# Antibody variants against Sphingobacterium NrdI

One loop leucine of NrdI, a protein from Sphingobacterium, offers the starting antibody Fv both a side chain to pack against and a backbone to pair with. The surrounding site combines further loops, largely hydrophobic strand residues and polar helix residues.

Target sequence: MVYFNIIKTPLLMAVYYDTKTGNVRNFIKKLLAMASNMIAININDINEGDVLLPGHLITYTTGSGSVPVTTQYFRERNFQSVLSISASGNKNWGKNFSVSGDILAERYALFLVHKFEMTGFEEDVKKVLKDIFSIEECRSRIL

Starting design: VH: QVQLQESGPGLVKPSETLSLTCTVSGFTDTNFFIHWVRQAPGKGLEWLGVINYNGWTFYNTPFTSRLTISVDTSKNQFSLKLSSVTAADTAVYYCARADIRLRVHWGQGTLVTVSS VL: EIVLTQSPDFQSVTPKEKVTITCRASQSIRVYLHWYQQKPDQSPKLLIKHTSFLVSGIPSRFSGSGSGTDFTLTINSLEAEDAATYYCQQIFVEPYTFGQGTKLEIK

All structures and outcomes here are computed predictions, not measurements, and real binding may differ. The prefixes H: and L: mark the antibody's heavy and light chains, while target residues, such as that leucine, L53, have none. Numbering is sequential along each chain.

## 1. H:F32L

The replacement H:F32L leaves predicted affinity about the same. Neither side chain at this CDR-H1 position keeps a steady contact with the target, which probably explains the tolerance.

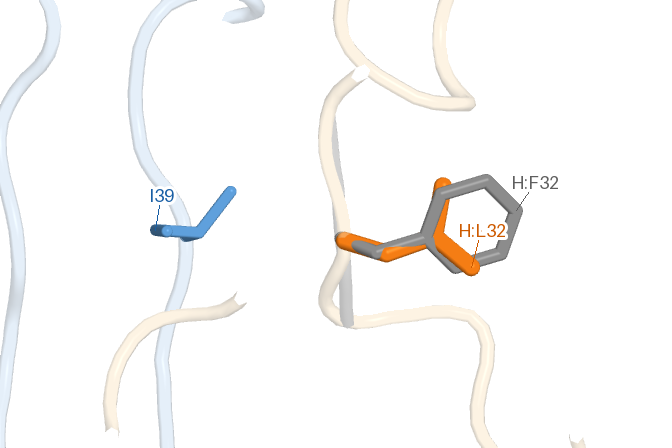
H:F32L near target I39, with the old side chain gray, the new one orange and the target blue. The close-ups each come from a single predicted structure, whose polar contacts are dashed; only those that persist from model to model count as bonds in the text.

## 2. H:L102Y

The H:L102Y mutant ranks far worse than the starting design. The CDR-H3 leucine lies against V51, L52 and L53, whereas the tyrosine cannot be placed with confidence. A larger ring with a polar tip may not fit this hydrophobic stretch.

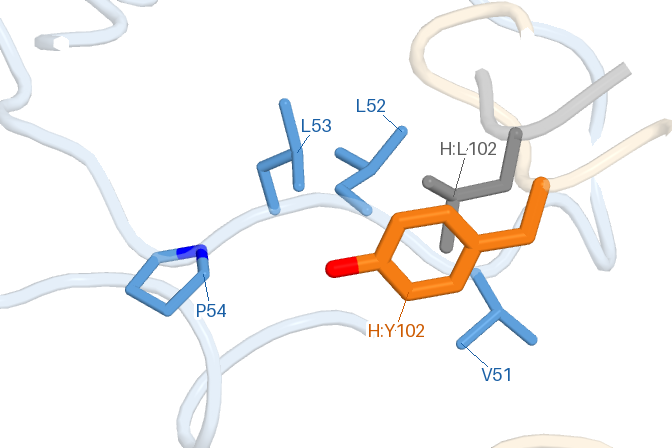
H:L102Y beside target V51, L52, L53 and P54.

## 3. L:Y96F

With L:Y96F, the ranking hardly moves. The CDR-L3 tyrosine only grazes L12 and phenylalanine makes no lasting contact, so the hydroxyl appears dispensable.

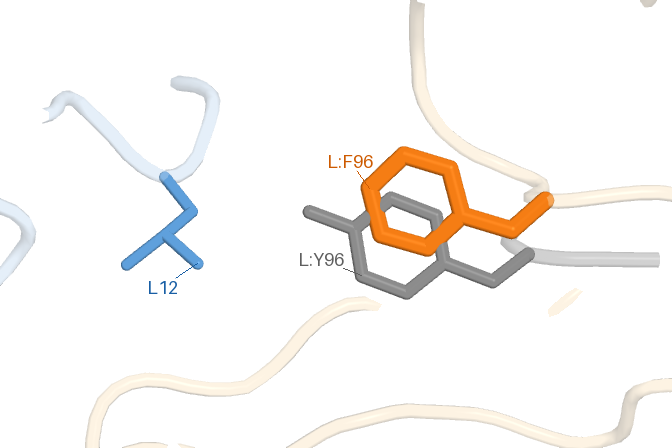
L:Y96F near target L12.

## 4. H:W56Y

H:W56Y scores level with the starting design. In CDR-H2, tyrosine retains tryptophan's packing against P10, L11, L12 and N37 and its hydrogen bond to the P10 backbone. It loses S36 but adds a bond to the L12 backbone, so either aromatic seems to suit this surface.

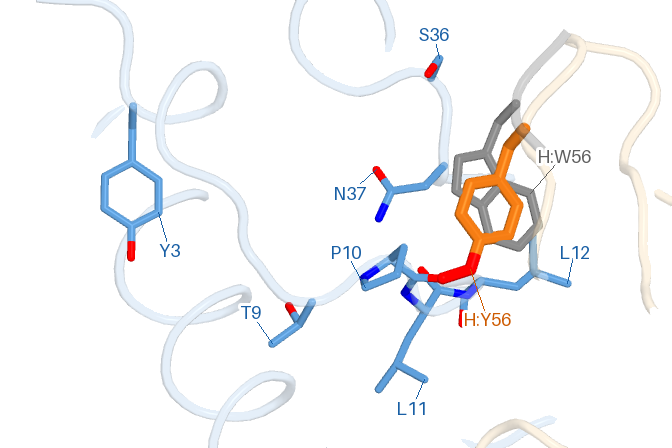
H:W56Y among target P10, L11, L12, S36 and N37.

## 5. H:T57N

Predicted affinity is essentially unchanged by H:T57N. Asparagine gives this previously unengaged CDR-H2 position a hydrogen bond to K8, which may do little more than replace bonds to water.

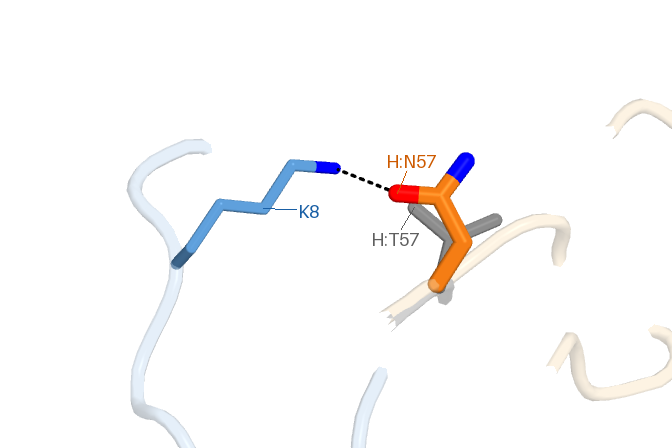
H:T57N and target K8.

## 6. L:R30S

The L:R30S mutant ranks alongside the starting design, which remains the best design so far. The CDR-L1 arginine hydrogen-bonds to the Q80 backbone, and serine gives up that contact at no apparent cost.

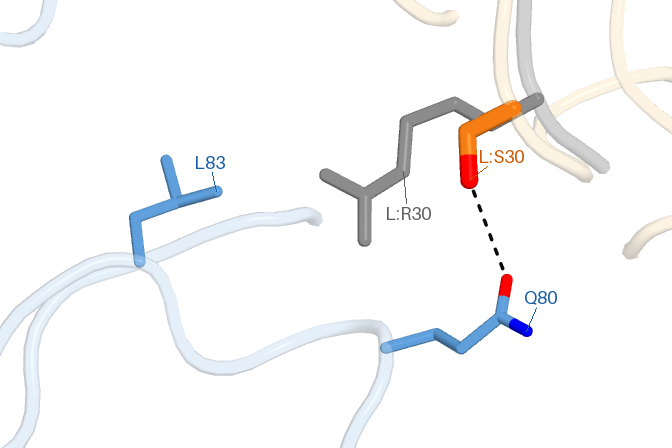
L:R30S near target Q80 and L83.

## 7. L:F92W

With L:F92W, predicted affinity increases, and the replacement is carried forward. This CDR-L3 position keeps its packing and backbone hydrogen bond with R139, and the larger ring also reaches P54. The added nonpolar contact plausibly outweighs the hydrogen bonds lost elsewhere, from H:I100 to L53 and from H:R101 to D45.

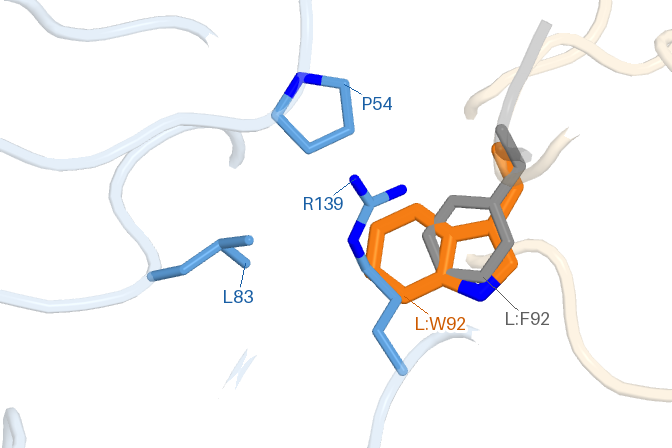
L:F92W with target P54, L83 and R139.

## 8. L:V93E

L:V93E scores below the best design so far. Valine in CDR-L3 rests against R139, while glutamate lies against S140 and forms no salt bridge with the arginine. Trading nonpolar contact for an unpaired charge may account for the loss.

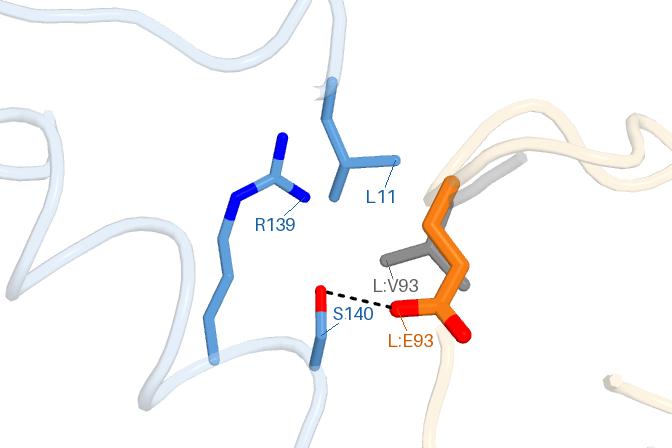
L:V93E near target L11, R139 and S140.

## 9. H:R101L

H:R101L makes little difference to predicted affinity. The CDR-H3 arginine packs against I41, D50 and L52 and forms a salt bridge with D50; leucine touches I41, I46 and D50. Hydrophobic packing apparently compensates for the missing charge pair.

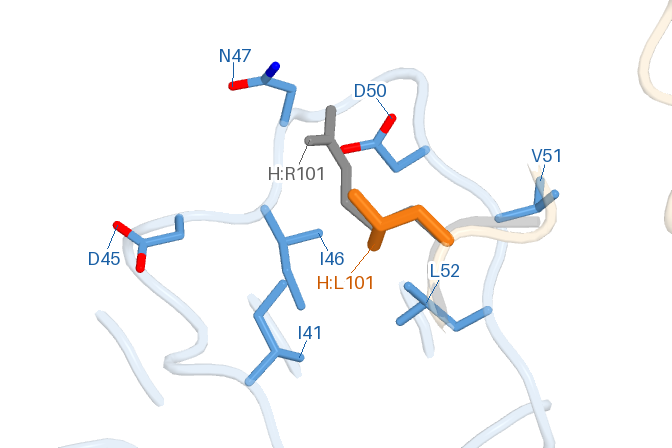
H:R101L among target I41, I46, D50 and L52.

## 10. H:I100F + L:Y32F

The mutant H:I100F + L:Y32F ranks about even with the best design so far and is not kept. In CDR-H3, phenylalanine leaves the strand residues A14, Y16 and I39 for I46 and L52, retaining I41 and restoring backbone pairing with L53. In CDR-L1, the ring stays on P54 but loses L53 and the hydrogen bonds to Q80 and S81. Gains and losses may cancel, though the separate effects are unknown.

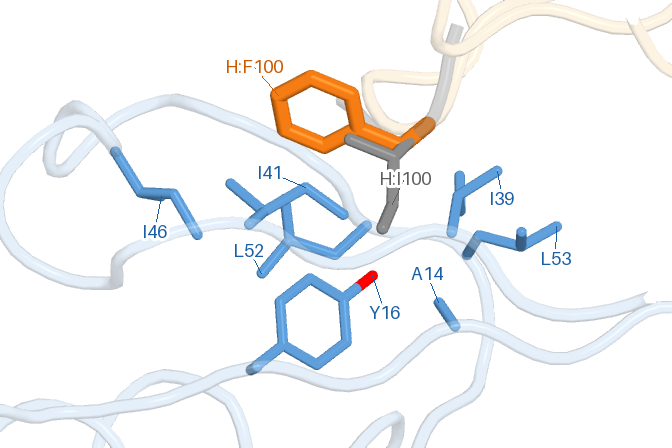
H:I100F with target A14, Y16, I39, I41, I46, L52 and L53.

## 11. L:W92Q

L:W92Q is predicted to destabilize the complex. Glutamine preserves the backbone hydrogen bond to R139 but loses the packing against P54 and R139, and L:Y32 lets go of L53 and S81. This suggests that tryptophan's advantage lies in its broad ring.

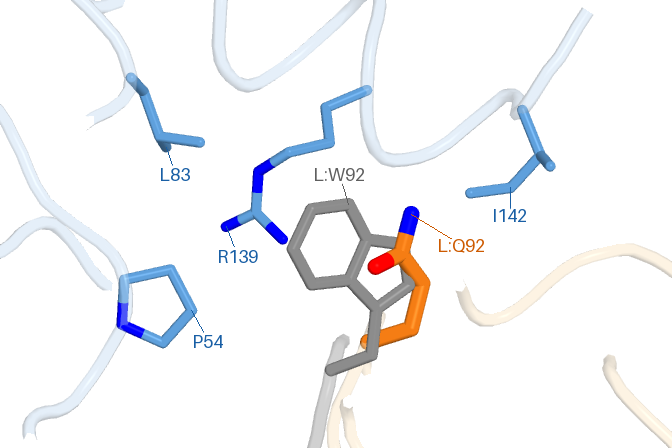
L:W92Q near target P54, L83, R139 and I142.

## 12. L:R30G

Predicted affinity holds steady with L:R30G. The arginine now only brushes Q80 and L83, and glycine has no stable contact. As with serine, the result suggests that this side chain contributes little.

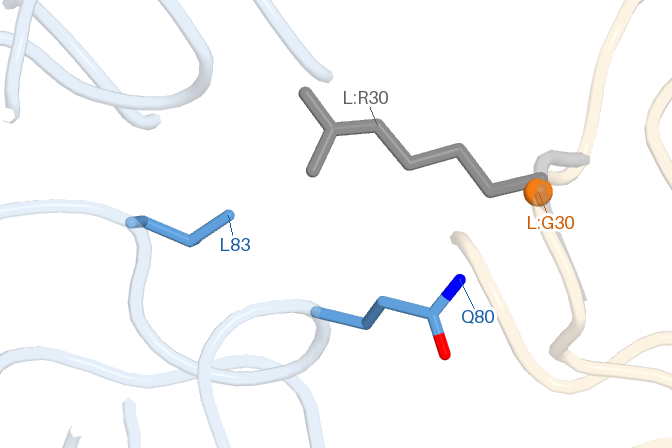
L:R30G near target Q80 and L83.

## 13. H:I100V + L:F53H

Together, H:I100V + L:F53H score above the best design so far, and both are carried forward. The smaller valine keeps A14, Y16, I39 and I41, adds packing against L53 and regains the backbone pairing with it. In CDR-L2, histidine touches V51 as phenylalanine does. Valine may let CDR-H3 settle closer to the target, but neither replacement can be credited alone.

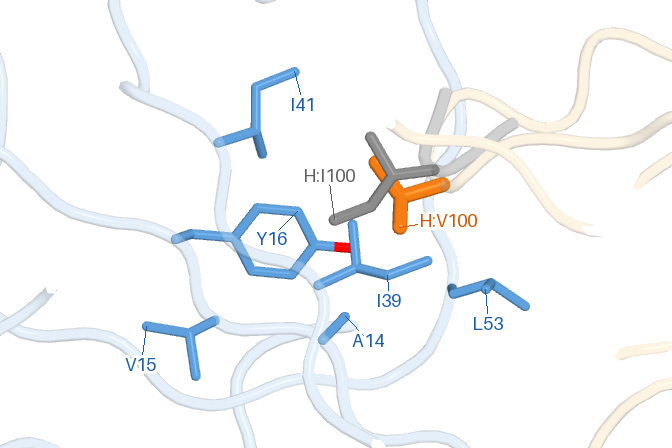
H:I100V among target A14, Y16, I39, I41 and L53.

## 14. H:R101F + L:K49E

Predicted affinity is far lower for H:R101F + L:K49E. Phenylalanine packs against I46, D50 and L52 without the salt bridge, while the framework glutamate touches V51 as lysine does. H:L102 also loses L52. Since leucine at H:101 is tolerated, the missing bridge alone is an unlikely cause. The ring's bulk or the more negative charge facing the D50 loop could contribute.

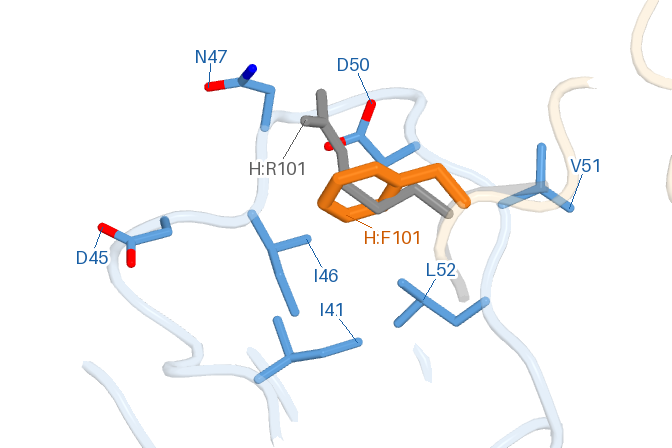
H:R101F beside target I41, I46, D50, V51 and L52.

## 15. H:W56L + L:Y32R

With H:W56L + L:Y32R, predicted affinity decreases sharply. Tryptophan spans K8, L11, L12, S36 and N37, but leucine reaches only N37. Arginine keeps tyrosine's contacts with P54 and Q80 and bonds to the L52 backbone, while losing L53 and S81. Reduced aromatic coverage is a plausible cause, at either site or both.

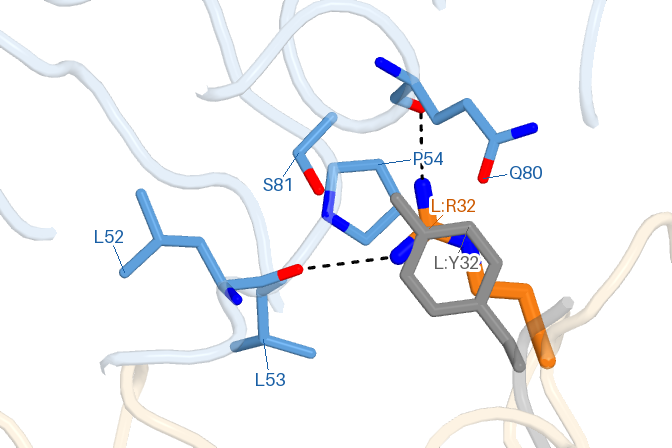
L:Y32R with target L52, L53, P54, Q80 and S81.

## 16. H:N52L

The H:N52L mutant ranks better and becomes the best design so far. This CDR-H2 position exchanges a hydrogen bond to the S36 backbone for packing against L12 and N37. Elsewhere, H:F58 gains T9 and L:E94 adds packing against L12. Covering the hydrophobic L12 seems worth more than the polar contact.

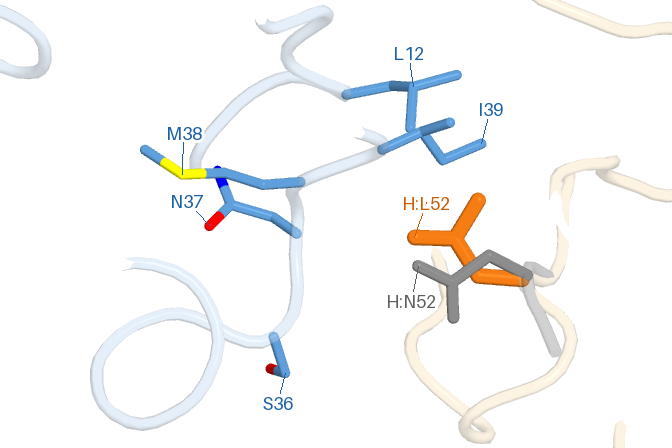
H:N52L near target L12, S36 and N37.

## 17. L:W92V + L:E94V

L:W92V + L:E94V ranks worse, and neither replacement is kept. L:V92 touches L143 in place of P54, L83 and R139. L:V94 touches P10, giving up glutamate's packing against L11 and L12 and its bond to the L12 backbone. Both shorter side chains lose established CDR-L3 contacts, so either could be responsible.

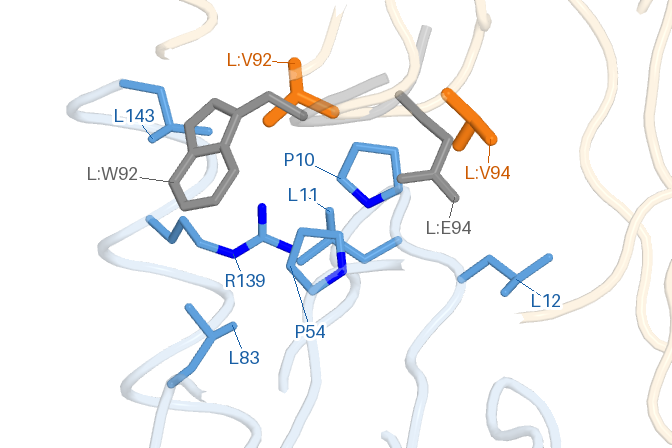
L:W92V + L:E94V with target P10, L11, L12, P54, L83, R139 and L143.

## The final design

The best design overall carries H:N52L + H:I100V + L:F53H + L:F92W. It ranks far better than the start, and its interface is predicted with confidence.

Final sequence: VH: QVQLQESGPGLVKPSETLSLTCTVSGFTDTNFFIHWVRQAPGKGLEWLGVILYNGWTFYNTPFTSRLTISVDTSKNQFSLKLSSVTAADTAVYYCARADVRLRVHWGQGTLVTVSS VL: EIVLTQSPDFQSVTPKEKVTITCRASQSIRVYLHWYQQKPDQSPKLLIKHTSHLVSGIPSRFSGSGSGTDFTLTINSLEAEDAATYYCQQIWVEPYTFGQGTKLEIK

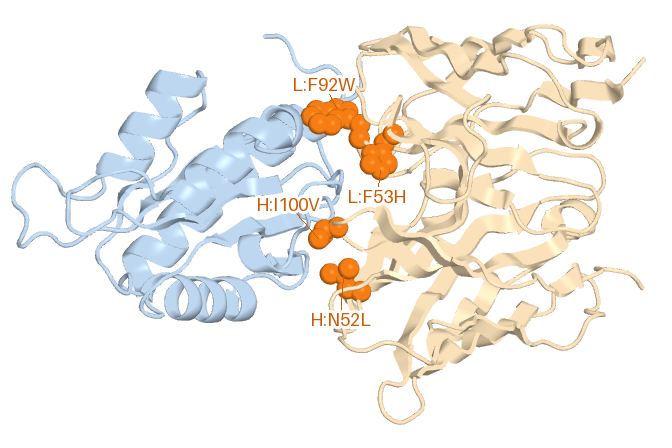
The final complex, with the target pale blue, the binder pale orange and side chains that differ from the start as orange spheres.

## What this target wants from a binder

The predictions favor compact aliphatic side chains in CDR-H3: valine at H:100 against A14, Y16 and I41, with its backbone paired to L53, and leucine at H:102 across V51 to L53. The evidence for valine is shared with histidine at L:53. Beside D50, H:101 accepts arginine or leucine.

On the flanks, they favor tryptophan at L:92 over P54 and R139, and leucine at H:52 with an aromatic at H:56 around L12. L:Y32 and L:E94 supply packing and hydrogen bonds, though neither is tested alone. H:32, H:57, L:30 and L:96 appear indifferent to the replacements tried.

The predictions disfavor tyrosine at H:102, glutamate at L:93 and loss of the ring at L:92. They also weigh heavily against H:R101F + L:K49E and H:W56L + L:Y32R, without showing which member of each pair is responsible.